The target is a GreA/GreB family elongation factor: MKMIMTYQEPIVEKREYVLLKRLISLSNFHFDARHSEEIKKLSELLKSAKVLDEEQMPQDIVRLQTTVTVSQFESSDMRFQIVLPDAVTIKEQHKSVLSSIGVACFGQVLGSEIQIISEGIVKQYSIVKVNQPNTTKSSVSLDHDND

We start from this antibody Fv, its heavy (HC) and light (LC) chains each numbered sequentially: VH: EVQLVQSGAEVKKPGASVKVSCKASGYTFTDDYIYWVRQAPGQGLEWIGEIFPGDTASNFNEKFKSRATLTVDTSTSTAYLELSSLRSEDTAVYYCARGAFLRYWGQGTLVTVSS VL: DIQMTQSPSSLSASVGDRVTITCKASQNVRNLLAWFQQKPGKAPKGLIRSVSSLFSGVPSRFSGSGSGTDFTLTISSLQPEDFATYYCQQYGNDPITFGQGTKVEIK

Backbone model:
Amino acid sequence: MKMIMTYQEPIVEKREYVLLKRLISLSNFHFDARHSEEIKKLSELLKSAKVLDEEQMPQDIVRLQTTVTVSQFESSDMRFQIVLPDAVTIKEQHKSVLSSIGVACFGQVLGSEIQIISEGIVKQYSIVKVNQPNTTKSSVSLDHDND
Amino acid sequence: EVQLVQSGAEVKKPGASVKVSCKASGYTFTDDYIYWVRQAPGQGLEWIGEIFPGDTASNFNEKFKSRATLTVDTSTSTAYLELSSLRSEDTAVYYCARGAFLRYWGQGTLVTVSS
Amino acid sequence: DIQMTQSPSSLSASVGDRVTITCKASQNVRNLLAWFQQKPGKAPKGLIRSVSSLFSGVPSRFSGSGSGTDFTLTISSLQPEDFATYYCQQYGNDPITFGQGTKVEIK
């Protein structure tokens, strides 16, 4: 009988992979105990991730700068943008990639079920929207047509 | 208890515009998407678009993008669909629905377009 | 756009019957599939999300199965309140699209 159930490895873009490896290294260097569980989860995620080039990245994978909507079974949706820790603003729409929900969503595909523990309670969410940022504002160092 | 209460039926001439309201209660209005779906008489369901009241981010079915406008008024917890340049083919019941899974629906608003 | 095709378009059944409705997507929609029930003159009501997850308050006689492009809604023992039109819906790709509906009528 053919296996009808499929699972997906986390998928990470190669530049983001390198960035997050450096983030983990810097967080360990500074001894940041506040996020030790999330740093461990992110490290394990990167070890199992399928690493792709930008042009191969599916549009339905949660990345840095992705605006994610998650839905709890009976509750309201939550909509937020995944950012690096130093990019978090006062606006409640940002979640650090080192936050519990941020690390749980990162690298996952649209439709994935994720779990976090909040105040001793397991909360389960579905990723129901993945919106990638508008990239018309290109990187100057990479957009040289004369390379 | 979650409720979505829509404005009453409308009769319009071709070329006019219509604005349908959807008043939400029983939850935090800025926390969920509002979806707009229509159903022509005897037909299936057709998605028009969606708006997130918390930041007004919107997405549209390309078919309606040039004629549809989605707005919200957070002070009254009300979402609006405006559809311009009406044609007879726009005769339908227009629904609002809450959340990504479309679990909660308004009662519908019949819009009739006839000369 | 992803076309959602339901079979059959209509069926007649008796109370107690097992009813099966199929839905085919023109492209892989993974597990991003929902089912809705609509009675005449009423708004649709959500039954199932993510292929097989029932919403709260939906009777356990409803079940969903399938993956990828082929999906099934099953009513294990049809009840009088189940006579309605049923729609499948994919929400994995924009635009969101619905099946054409399957009308379940009393025999």

Every structure and change in binding here is predicted by computation, and none is measured.

## Mutant 1

We begin with HC Y33→W + HC F52→Y. The original tyrosine lies against the target's T69, R79 and K129 and hydrogen-bonds to R79, which the phenylalanine also touches. Predicted affinity is much higher, and this becomes our reference, the design we build on and compare against.

HC W33 hydrogen-bonds to target T69 and, through its backbone, to D77, while covering D77, R79 and K129. HC Y52 stays on target R79. The larger indole may fill this surface better, but we cannot separate the two mutations.

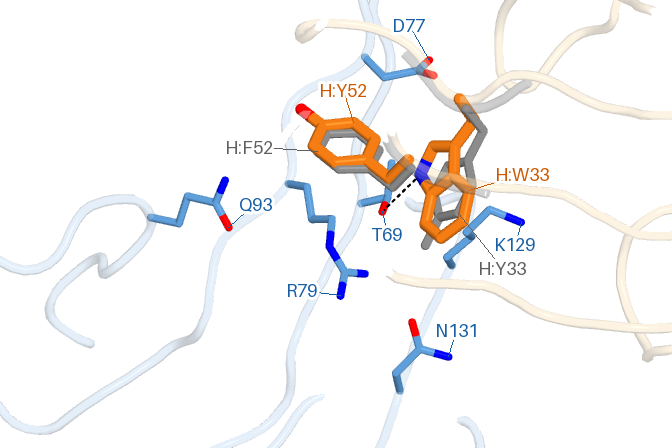
HC Y33→W + HC F52→Y, with old side chains gray, new ones orange, and target residues including T69, D77, R79 and K129 blue. Here and below, any dashes link polar atoms that lie close in one sampled model; some don't hold up in repeat predictions, and the text doesn't count them.

## Mutant 2

HC F101→Y adds a hydroxyl to a CDR-H3 ring resting on target S71 and V128. Predicted affinity is lower, so we keep phenylalanine. The binder shifts, the ring leaves V128, and LC R49 loses its salt bridge to target E113. Perhaps the hydroxyl is awkward to accommodate in this particular design.

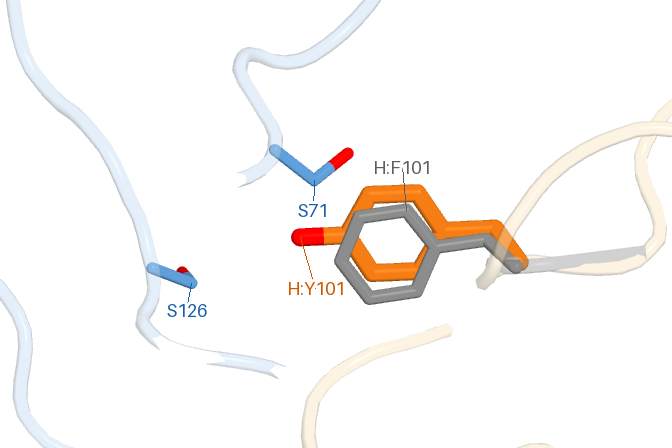
HC F101→Y near target S71 and S126, with the old binder overlaid on the new pose.

## Mutant 3

In CDR-L2, LC F55→N replaces a ring that grazes target F73 and E74. The mutant has lower predicted affinity and is set aside. Asparagine finds no lasting contact, and two salt bridges disappear: HC R103 to target E74, and LC R49 to target E113. The cost may therefore be indirect.

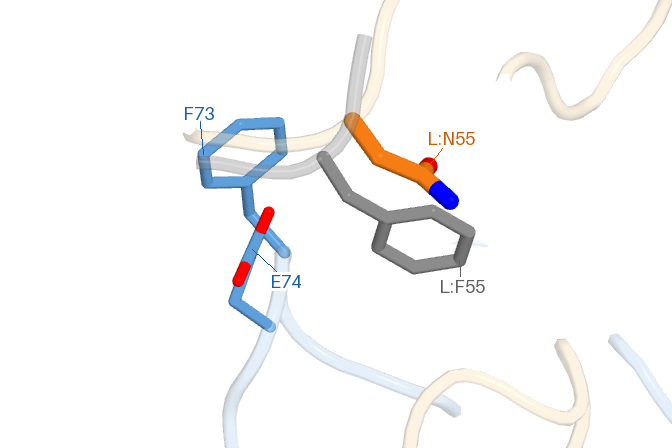
LC F55→N beside target F73 and E74.

## Mutant 4

Now take LC L32→V + LC R49→F. The CDR-L1 leucine sits against target L110 and G111. The framework arginine touches target F73, pairs with E113 and hydrogen-bonds to S126. Predicted affinity comes out far lower, and the reference stands.

Valine only brushes G111, while phenylalanine keeps F73 but can make neither polar interaction. Either loss could be responsible.

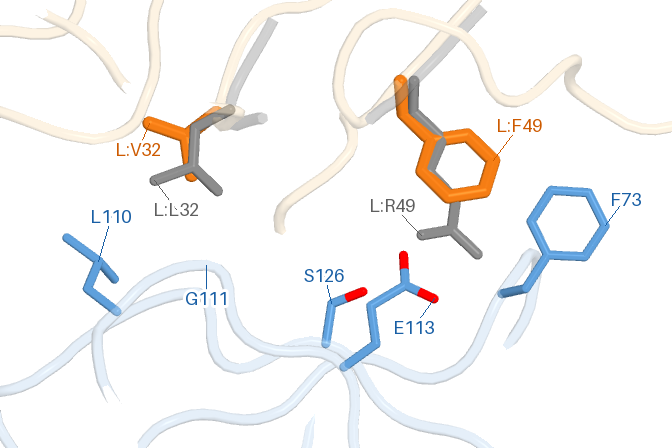
LC L32→V + LC R49→F with target F73, L110, G111, E113 and S126.

## Mutant 5

LC S53→K lengthens a CDR-L2 serine that has no regular partner on the target. Predicted affinity is essentially unchanged, and serine stays. Lysine does form a salt bridge with target E113, but the cost of ordering and desolvating a flexible side chain may cancel the gain.

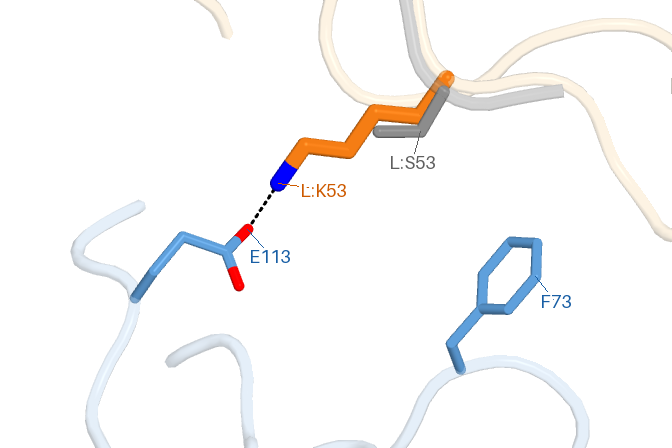
LC S53→K near target F73 and E113.

## Mutant 6

In CDR-L3, LC G92→F replaces a glycine that just reaches target L110. We get higher predicted affinity and a new reference. The ring settles against L110, and LC R30 gains a hydrogen bond to that residue's backbone. Burying more of a hydrophobic leucine is the likely benefit.

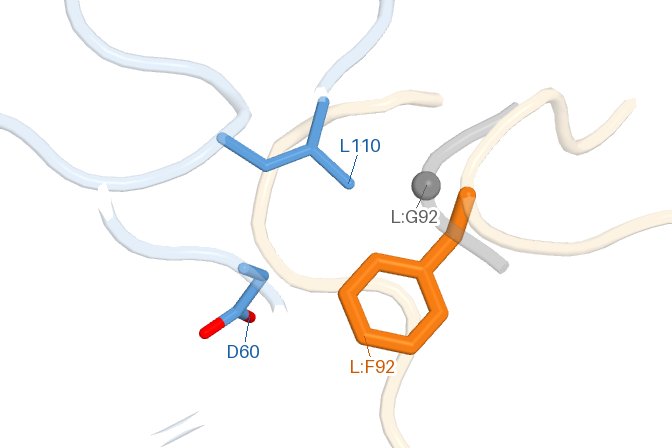
LC G92→F with target D60 and L110.

## Mutant 7

HC D32→Q changes a CDR-H1 aspartate that touches target S76 and hydrogen-bonds to the backbone of D77, close to that residue's own negative charge. Predicted affinity hardly moves, so the reference holds. Glutamine removes the repulsion and bonds instead to the backbone of target S75, plausibly an even trade for the old contacts.

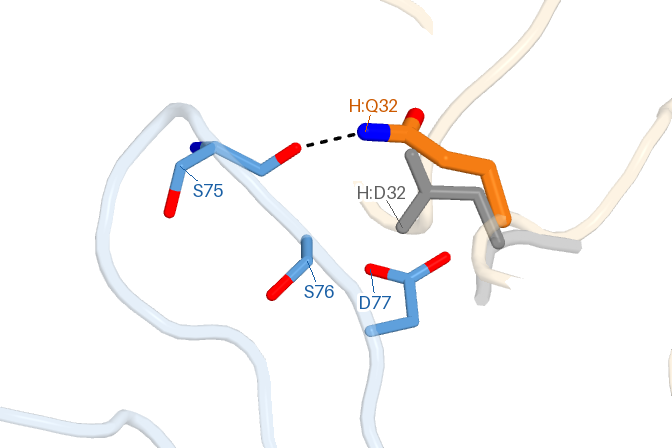
HC D32→Q beside target S75, S76 and D77.

## Mutant 8

With LC R30→L, we replace a CDR-L1 arginine that forms a salt bridge with target D60 and a hydrogen bond with the L110 backbone. Predicted affinity is much lower, and we retain arginine. Leucine makes neither interaction and merely skims L110, suggesting that this position needs reach and positive charge.

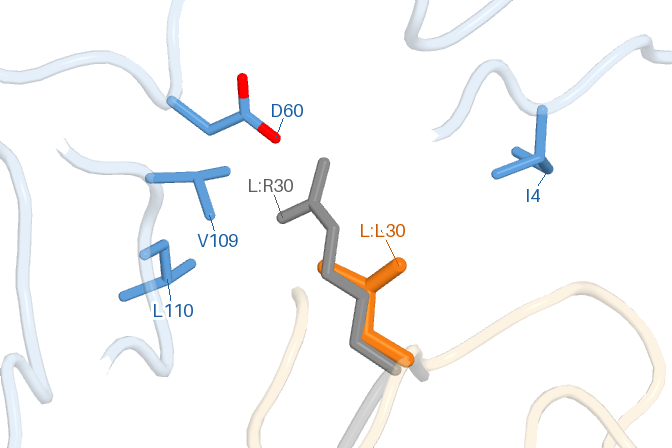
LC R30→L with target D60, V109 and L110.

## Mutant 9

HC D32→F returns us to the aspartate beside target S76 and D77. This time predicted affinity is higher, and the mutant becomes the reference.

The ring lies along target E74, S75, S76 and D77, and HC Y52 now engages D77 too. Since glutamine also removed the charge without a gain, the broad contact of the ring is probably what helps. Even a polar stretch offers surface for an aromatic side chain to cover.

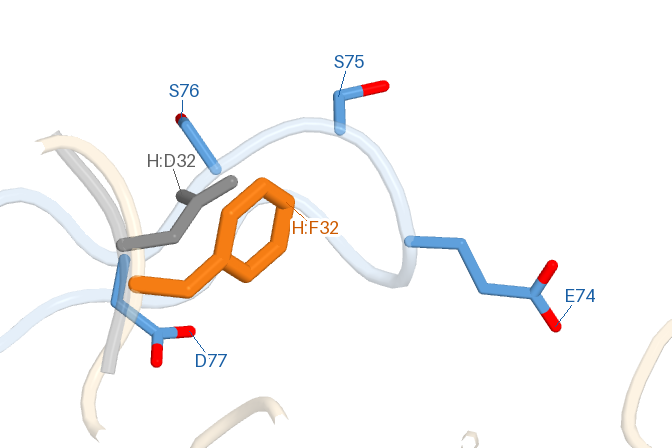
HC D32→F alongside target E74, S75, S76 and D77.

## Mutant 10

HC R103→A trims a CDR-H3 arginine paired with target E74. We see about the same predicted affinity and keep the reference. Alanine is out of contact, but HC Y104 picks up a hydrogen bond to target E74 and HC F101 reaches target F73, which may compensate.

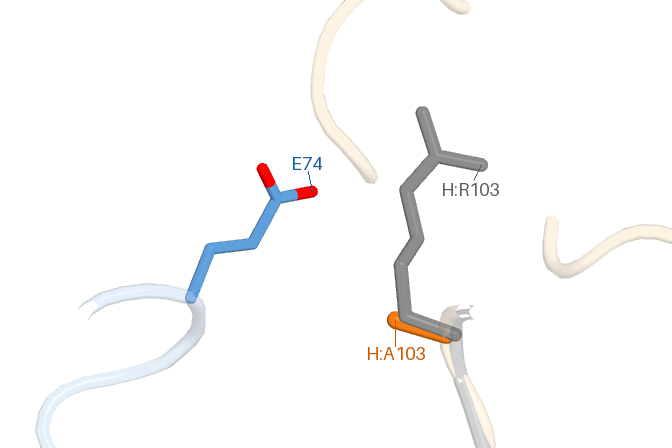
HC R103→A near target E74.

## Mutant 11

HC F101→Y + LC S53→K revisits the ring on target S71 and V128, together with the unpartnered serine. Predicted affinity stays level, and neither is adopted. Tyrosine now keeps both contacts, while lysine pairs with target E113. The reference has changed since mutant 2, so we cannot say that lysine is why tyrosine is tolerated.

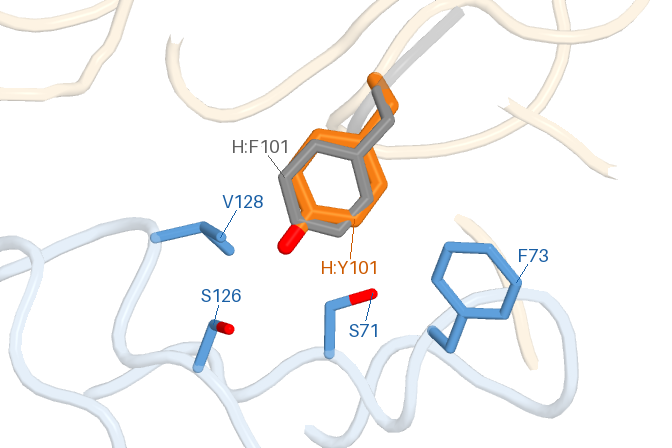
HC F101→Y with target S71, F73, S126 and V128.

## Mutant 12

Here is LC F55→N again, with the phenylalanine now resting on target E74. There is little change in predicted affinity, and the reference remains. Asparagine touches target F73, and HC Y104 hydrogen-bonds to target E74. Recall mutant 3: the cost of this mutation seems to depend on the surrounding design.

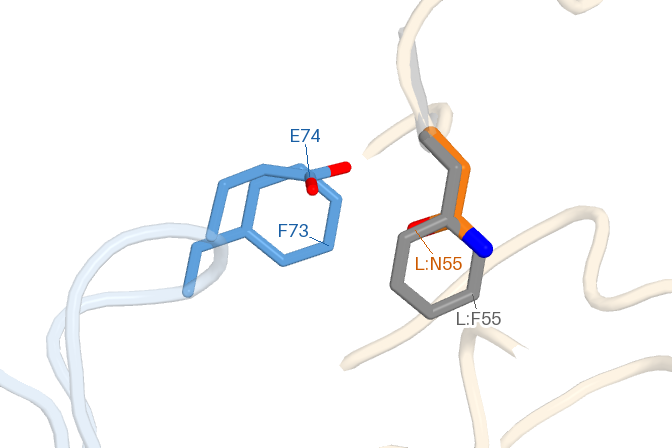
LC F55→N near target F73 and E74.

## Mutant 13

HC F32→W enlarges the ring spanning target E74 through D77. Predicted affinity is comparable, so phenylalanine stays. Tryptophan covers the same residues, suggesting that the smaller ring already uses the available surface.

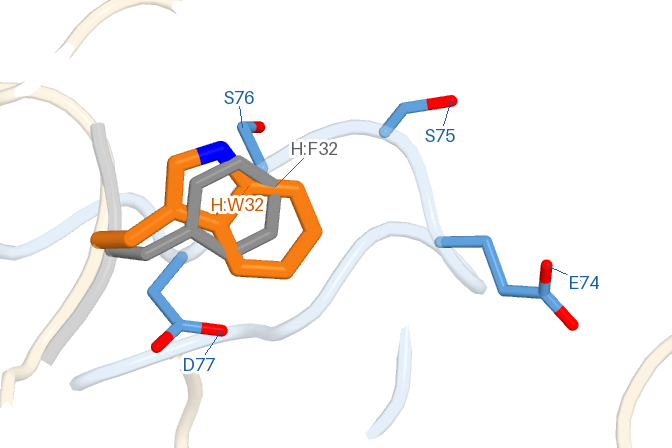
HC F32→W alongside target E74 through D77.

## Mutant 14

LC F55→N + LC I96→L changes the ring on target E74 and a CDR-L3 isoleucine with no persistent target contact. The pair leaves predicted affinity about where it was and is not carried forward. Neither new side chain holds on to the target, but HC Y104 again bonds to target E74, possibly making up the difference.

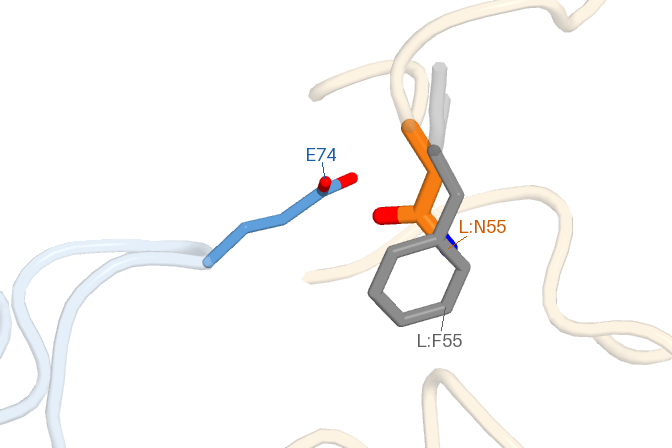
LC F55→N beside target E74.

## Mutant 15

In CDR-H2, HC D55→N neutralizes an aspartate that forms a salt bridge with target R79. The result is far lower predicted affinity, so aspartate stays. Asparagine scarcely contacts R79. Because the two side chains are nearly the same shape, charge is very likely what matters.

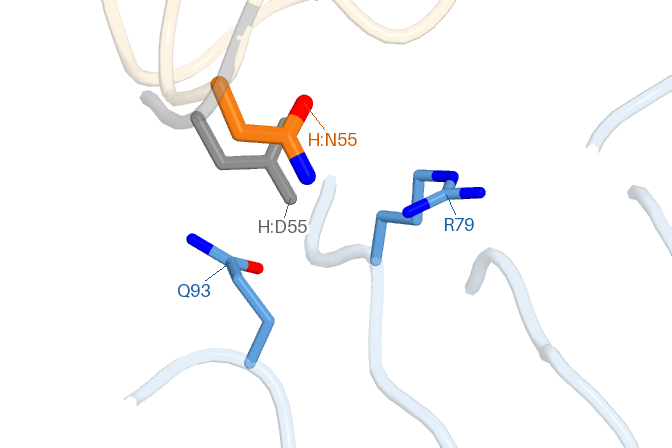
HC D55→N with target R79 and Q93.

## Mutant 16

Consider HC Y52→N + LC R30→I. The tyrosine lies against target D77 and R79 and bonds to the D77 backbone, while the arginine pairs with target D60 and touches V109. Predicted affinity is much lower, and we adopt neither.

The modelled placement is too uncertain for us to describe new contacts. Mutant 8 makes the missing arginine a suspect, though losing tyrosine may contribute.

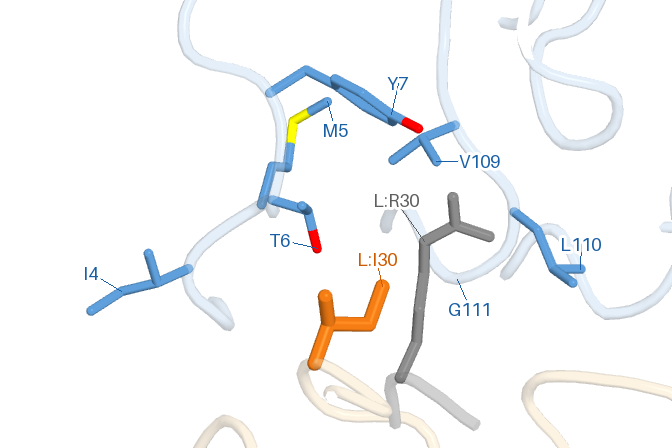
LC R30→I with target residues including V109, L110 and G111.

## What this target wants

The best design is mutant 9, carrying HC D32→F + HC Y33→W + HC F52→Y + LC G92→F. Its interface is confidently modelled, and its predicted affinity is far higher than at the start.

Here is its sequence: VH: EVQLVQSGAEVKKPGASVKVSCKASGYTFTDFWIYWVRQAPGQGLEWIGEIYPGDTASNFNEKFKSRATLTVDTSTSTAYLELSSLRSEDTAVYYCARGAFLRYWGQGTLVTVSS VL: DIQMTQSPSSLSASVGDRVTITCKASQNVRNLLAWFQQKPGKAPKGLIRSVSSLFSGVPSRFSGSGSGTDFTLTISSLQPEDFATYYCQQYFNDPITFGQGTKVEIK

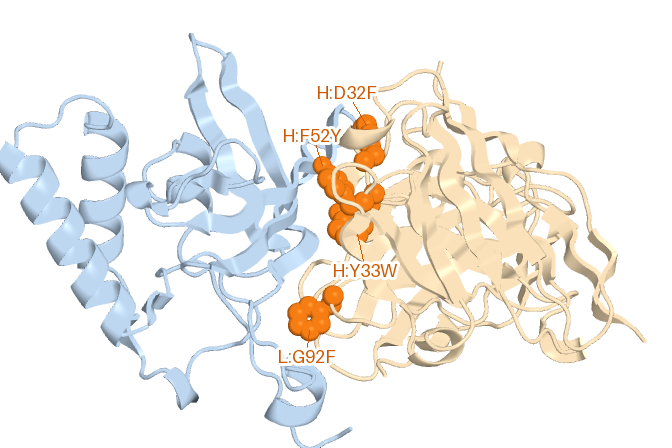
The whole final complex, with the target pale blue, the binder pale orange and side chains that differ from the start as orange spheres.

The predictions favor two charged anchors: an acid at HC 55 for target R79, and arginine at LC 30 for target D60. Around them, they favor aromatic cover, with phenylalanine or tryptophan at HC 32 along target E74 to D77, the HC W33 and HC Y52 pair over target D77 and R79, and phenylalanine at LC 92 on target L110.

They argue against neutralizing either anchor or introducing LC L32→V + LC R49→F. Phenylalanine is the safer choice at HC 101 and LC 55, where the replacements at best break even. And salt bridges are unequal here: adding one at LC 53 or removing one at HC 103 barely changes predicted affinity.